# Fitting a nanobody to the helices of a phosphocarrier protein

A helical surface poses a mixed chemical problem. Alanines and larger hydrophobic side chains offer places to bury a ring or an aliphatic group, but they lie among flexible amides and charges that need either a partner or access to water. Our target, a phosphocarrier protein from the Terrabacteria group of bacteria, presents just such a surface to a 121-residue nanobody.

Target sequence: MEQCKYVITDELGIHARPAGQLVQLAGKFACELRLVNAQGEQCDLRQVFKVLSLGVRCGDQVTVVADGVDESAACAALQAFLRENL

Starting nanobody: QVQLVESGGGLVQAGGSLRLSCAASGFTSNILMVWWYRQAPGKEREWVAAILMVGDITWYADSVKGRFTISRDNAKNTVYLQMNSLKPEDTAVYYCNVLDQASEYYLLDYWGQGTQVTVSA

All structures and binding effects here are computed, not measured. Numbering runs sequentially along each chain and follows no antibody scheme. Every substitution is in the binder, and each step modifies the running best, which is initially the starting nanobody.

## Step 1: W59I + D109Y

Q: Binder W59, in CDR2, rests on target S72, A73 and A76, while D109, in CDR3, forms a salt bridge with target K28. Does W59I + D109Y make the nanobody bind better?

A: No, it is predicted to bind far worse, and no reliable complex emerges. The pair removes a broad ring and a charge partner, so either could be responsible.

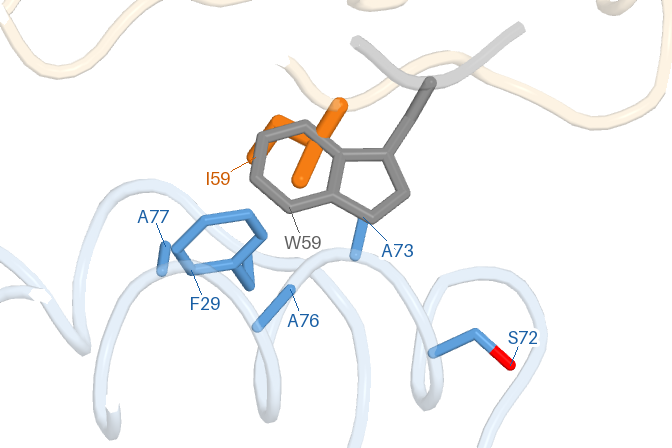
W59I near target F29, S72, A73, A76 and A77, with the old side chain gray, the new one orange and target residues blue. These views use one predicted model apiece and draw its polar contacts as dashes; a bond that most other predictions lack is treated as absent in the text.

## Step 2: W59N

Q: Does W59N alone, replacing the ring over target S72, A73 and A76, strengthen binding?

A: No, predicted binding is far weaker, with no convincing pose. These small target side chains probably leave a flat patch that tryptophan covers well and a short amide cannot.

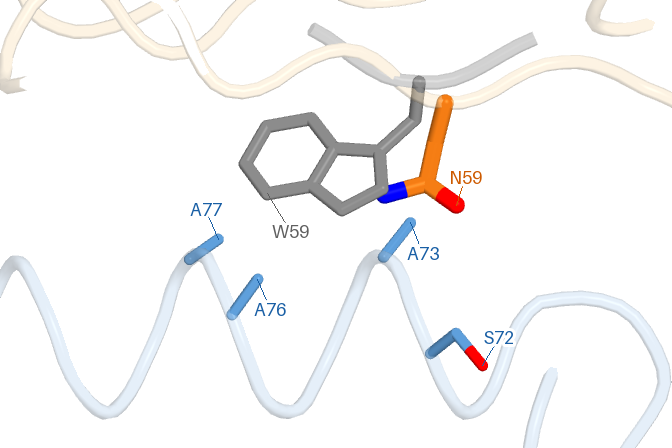
W59N beside target S72, A73, A76 and A77.

## Step 3: L32V + N97Q

Q: Binder L32, in CDR1, grazes target F81, and N97, in CDR3, hydrogen-bonds to target K28. Is L32V + N97Q a better variant to order than the running best?

A: No, expected binding drops steeply, and the model cannot place the binder with confidence. Valine may fall short of F81, or the longer glutamine may misalign the bond to K28.

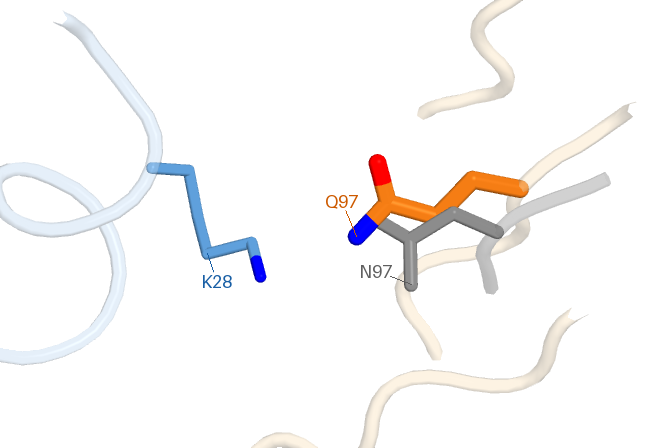
N97Q beside target K28.

## Step 4: L32F + E104P + Y106G

Q: Binder L32 brushes target F81. In CDR3, E104 lies against target R17 and bonds to Q21 through its backbone, while Y106 skims Q21 and Q24. What does L32F + E104P + Y106G do to engagement?

A: Predicted engagement weakens. F32 packs against target L25 and F81, P104 makes a backbone hydrogen bond to R17, and G106 remains marginal. However, binder Q101 loses its bond to Q21, and Y105 leaves R17. Proline and glycine together may reshape CDR3 at a cost that outweighs the new packing.

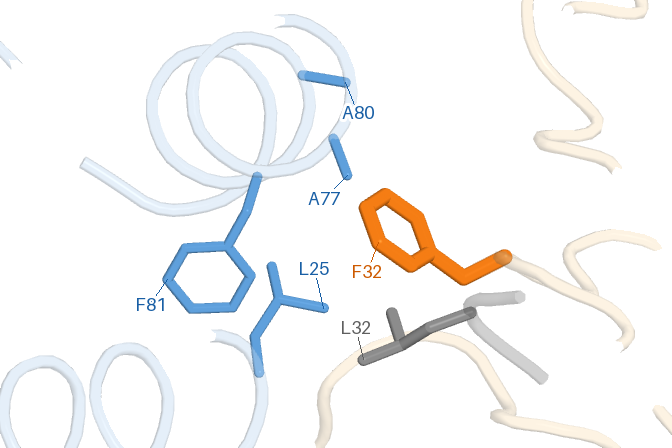
L32F among target L25, A77, A80 and F81.

## Step 5: S29N + M33A + Q101N

Q: In CDR1, binder S29 has no lasting contact and M33 sits against target F29 and A77. In CDR3, Q101 hydrogen-bonds to target Q21 and N85. Would you expect S29N + M33A + Q101N to destabilise the complex?

A: Yes, severely: the prediction yields no dependable pose. Shortening both the methionine and the glutamine plausibly costs packing and polar reach, though their effects cannot be separated.

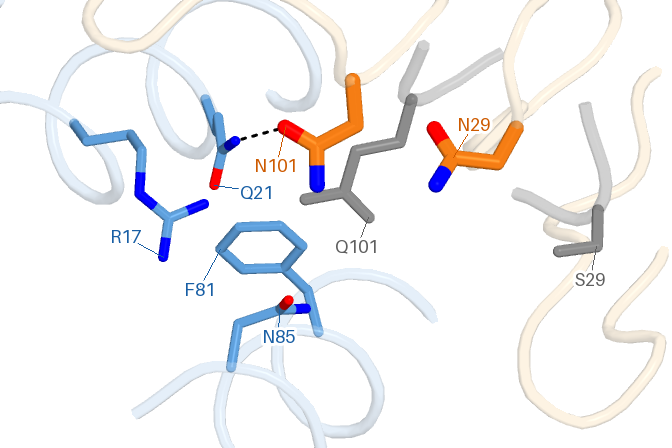
Q101N and S29N, with target R17, Q21, F81 and N85.

## Step 6: Y106H

Q: Binder Y106 only skims target Q21 and Q24. Does Y106H improve binding?

A: No, predicted binding stays about the same, and the running best stands. Histidine meets the same glutamines just as lightly, suggesting that this ring contributes little.

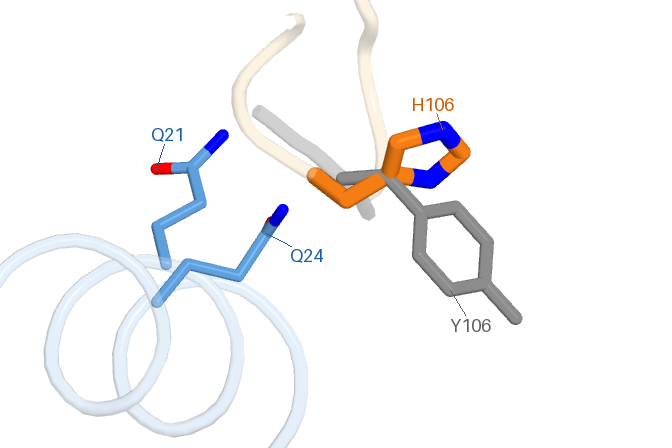
Y106H near target Q21 and Q24.

## Step 7: S103K + E104F + L107K

Q: In CDR3, binder S103 and E104 make backbone bonds to target Q21, and E104 also leans on R17. L107 nestles against Q21, Q24 and L25, with a backbone bond to Q24. Does S103K + E104F + L107K strengthen binding?

A: No, modelled binding is much weaker, without a trustworthy pose. Losing the leucine's packing may matter, as may adding positive charge near target R17 and K28.

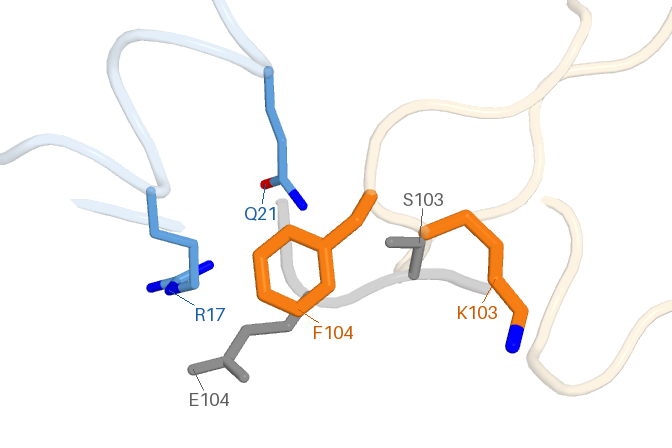
E104F and S103K laid onto the earlier design's pose, near target R17 and Q21.

## Step 8: L52Y + L99G + Y106R

Q: Binder L52, in CDR2, grazes target A80. L99, in CDR3, rests on L25, and Y106 brushes Q21 and Q24. Should I order L52Y + L99G + Y106R over the running best?

A: No, it is predicted to bind far worse, and its placement is uncertain. Glycine removes hydrophobic cover from L25, but the bulkier tyrosine or the charged arginine could also contribute.

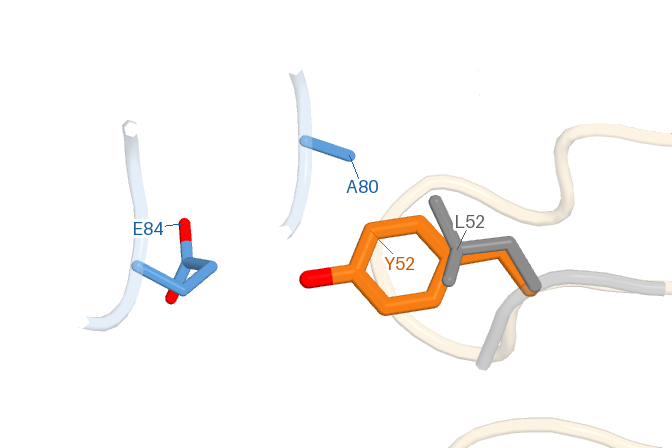
L52Y laid onto the earlier design's pose, near target A80 and E84.

## Step 9: N97E

Q: Binder N97 hydrogen-bonds to target K28. How does N97E affect engagement?

A: Predicted engagement falls sharply, leaving no credible complex. An acid beside a lysine looks attractive, but binder D109 already pairs with K28, and another carboxylate may be hard to accommodate. Length could also matter, since both glutamate and the glutamine of step 3 are longer than asparagine.

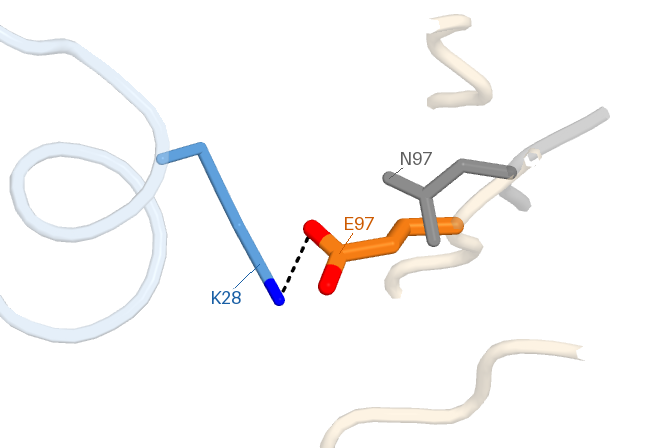
N97E beside target K28.

## Step 10: M33Y

Q: Binder M33 lies against target F29 and A77. Would you expect M33Y to destabilise the complex?

A: Yes, the modelled complex is less stable. Tyrosine reaches L25 and hydrogen-bonds to the backbone of A77, but it gives up the packing on F29, and binder L107 loses L25. Flexible methionine probably fits this space better than a rigid ring.

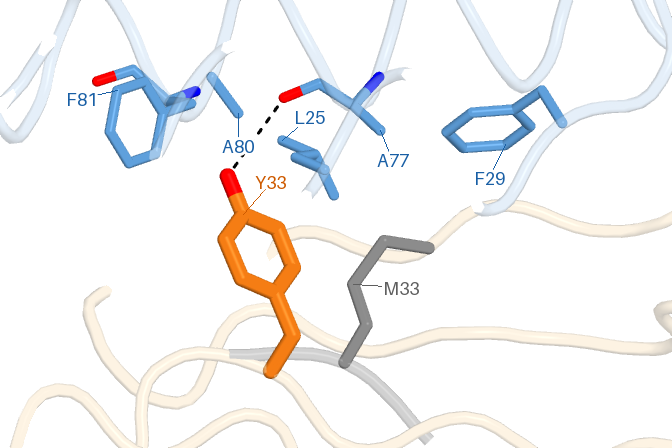
M33Y among target L25, F29, A77, A80 and F81.

## Step 11: L32F + Q101K + Y105F

Q: Binder L32 grazes target F81, Q101 bonds to Q21 and N85, and Y105, in CDR3, rests on R17. Does L32F + Q101K + Y105F improve binding?

A: Yes, predicted binding goes up, and this becomes the running best. F32 settles against target L25, A77, A80 and F81, while K101 forms a salt bridge with E84 and keeps a hydrogen bond to N85. F105 only brushes R17 and Q21, and binder S103 loses its backbone bond to Q21. Fuller hydrophobic packing and the new charge pair probably outweigh those losses, although no single substitution can take the credit.

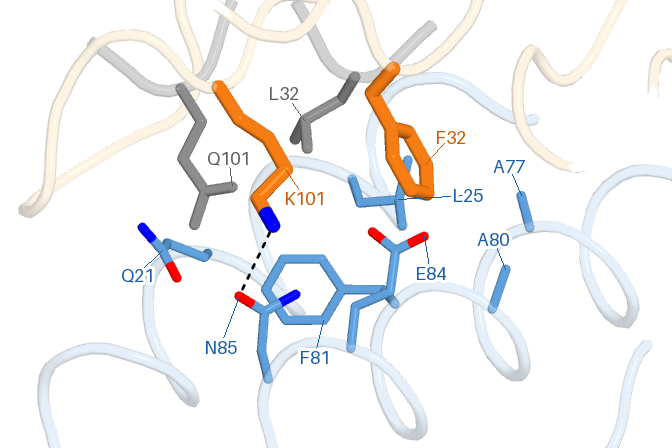
L32F and Q101K, with target Q21, L25, A77, A80, F81, E84 and N85.

## Step 12: M53A

Q: Binder M53, in CDR2, makes no lasting contact with the target. Does M53A strengthen binding?

A: Yes, predicted binding strengthens, and M53A is carried forward. Alanine makes no steady contact either, but binder W59 gains a hydrogen bond to target S72. The effect seems indirect, perhaps through CDR2 settling differently.

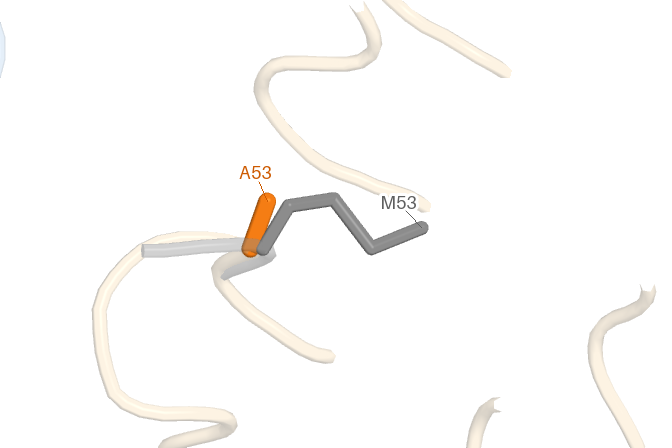
M53A, with no target residue close enough to be drawn.

## Step 13: G55N + Y106G

Q: Binder G55, in CDR2, has no steady target contact, and Y106 skims target Q21 and Q24. Is G55N + Y106G a better order than the running best?

A: Yes, expected binding improves, and both substitutions are kept. N55 has no lasting partner, G106 just brushes Q21, and binder E104 loses its backbone bond to Q21. These contacts do not explain the gain.

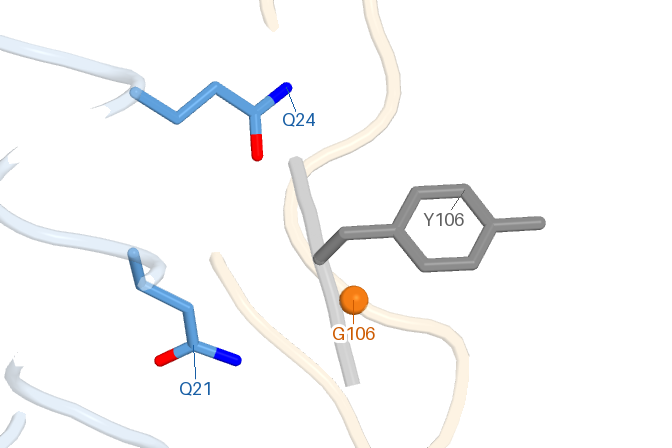
Y106G near target Q21 and Q24.

## Step 14: L52N + D109Y

Q: Binder L52 now lies across target A76, A77 and A80, and D109 still pairs with K28. What does L52N + D109Y do to engagement?

A: Predicted engagement is far weaker, with no reliable pose. Asparagine is a poor chemical match for alanine methyl groups, and tyrosine cannot replace a salt bridge. As in step 1, D109Y has company, so its own cost is unknown.

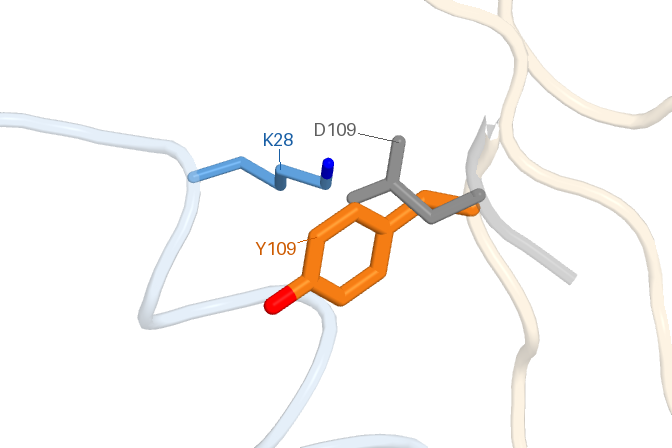
D109Y beside target K28.

## Step 15: E104P

Q: Binder E104 now only grazes target R17. Would you expect E104P to destabilise the complex?

A: No, predicted stability is about the same, and the running best stays. P104 has no steady contact, and binder K101 loses its salt bridge to target E84, which suggests that bridge is not essential. All the substitutions of step 4 are present here without an evident penalty, so their effect apparently depends on the surrounding sequence.

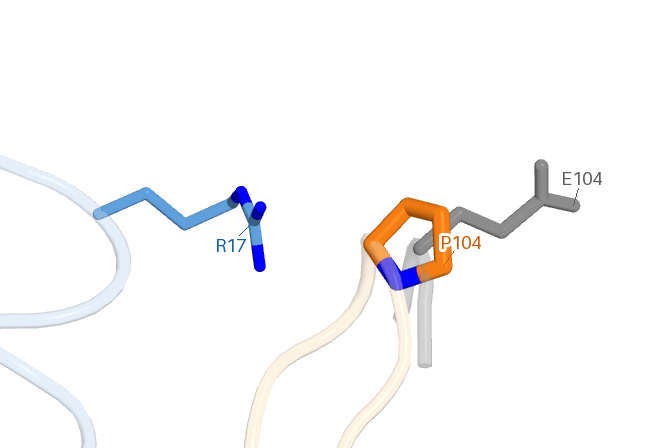
E104P near target R17.

## Step 16: L52V + S103P + F105G

Q: Binder L52 covers target A76, A77 and A80, S103 brushes R17 and Q21, and F105 has no lasting contact. Does L52V + S103P + F105G improve binding?

A: No, it is predicted to bind far worse, and no convincing complex forms. Valine may be too short to cover the alanines, or proline and glycine may distort CDR3.

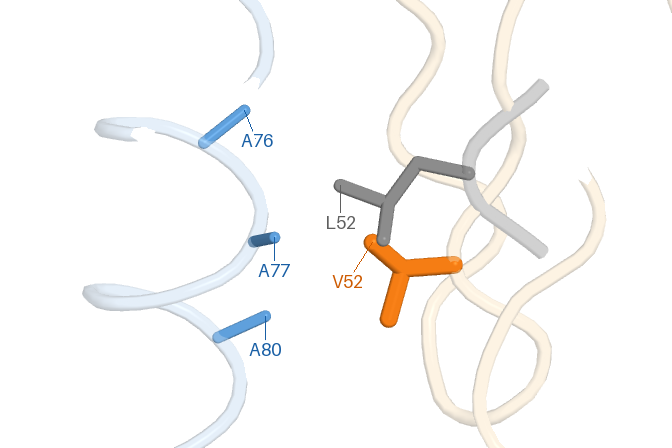
L52V beside target A76, A77 and A80.

## What this target wants from a binder

The best design overall comes from step 13 and carries L32F, M53A, G55N, Q101K, Y105F and Y106G. Its interface is modelled with confidence, and its predicted binding is far better than the starting nanobody's.

Final nanobody: QVQLVESGGGLVQAGGSLRLSCAASGFTSNIFMVWWYRQAPGKEREWVAAILAVNDITWYADSVKGRFTISRDNAKNTVYLQMNSLKPEDTAVYYCNVLDKASEFGLLDYWGQGTQVTVSA

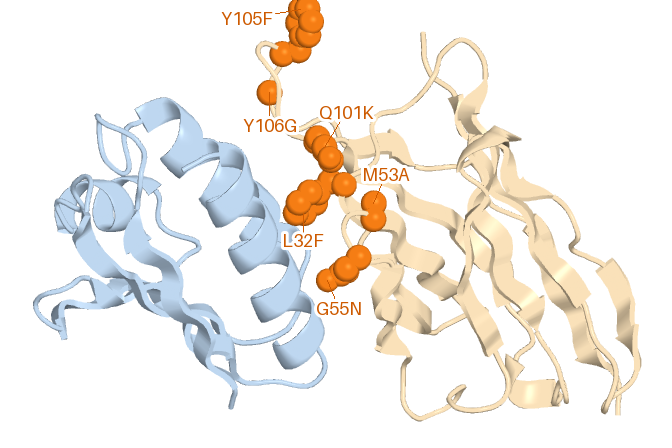
The final complex, with the target pale blue, the binder pale orange and side chains that differ from the start as orange spheres.

The predictions favor broad hydrophobic cover of the target's helices. Binder F32 fills the patch formed by L25, A77, A80 and F81, L52 spans the alanines, and W59 lies over S72, A73 and A76. Flexible M33 and aromatic W35 meet target F29, while L107 rests against Q21, Q24 and L25.

Around that core, they favor well-placed polar partners. Target K28 packs against binder W35 and pairs with the short, neutral N97 and the acidic D109. A lysine at binder position 101 suits target E84, though that bridge appears dispensable. Away from the main contacts, alanine at binder position 53 helps, and positions 104 and 106 can tolerate change.

The clearest things to avoid, each tested alone, are a small amide at binder position 59, glutamate at 97 and tyrosine at 33. The predictions also disfavor replacing L52, L99, L107 or D109, but that evidence comes only from combined substitutions.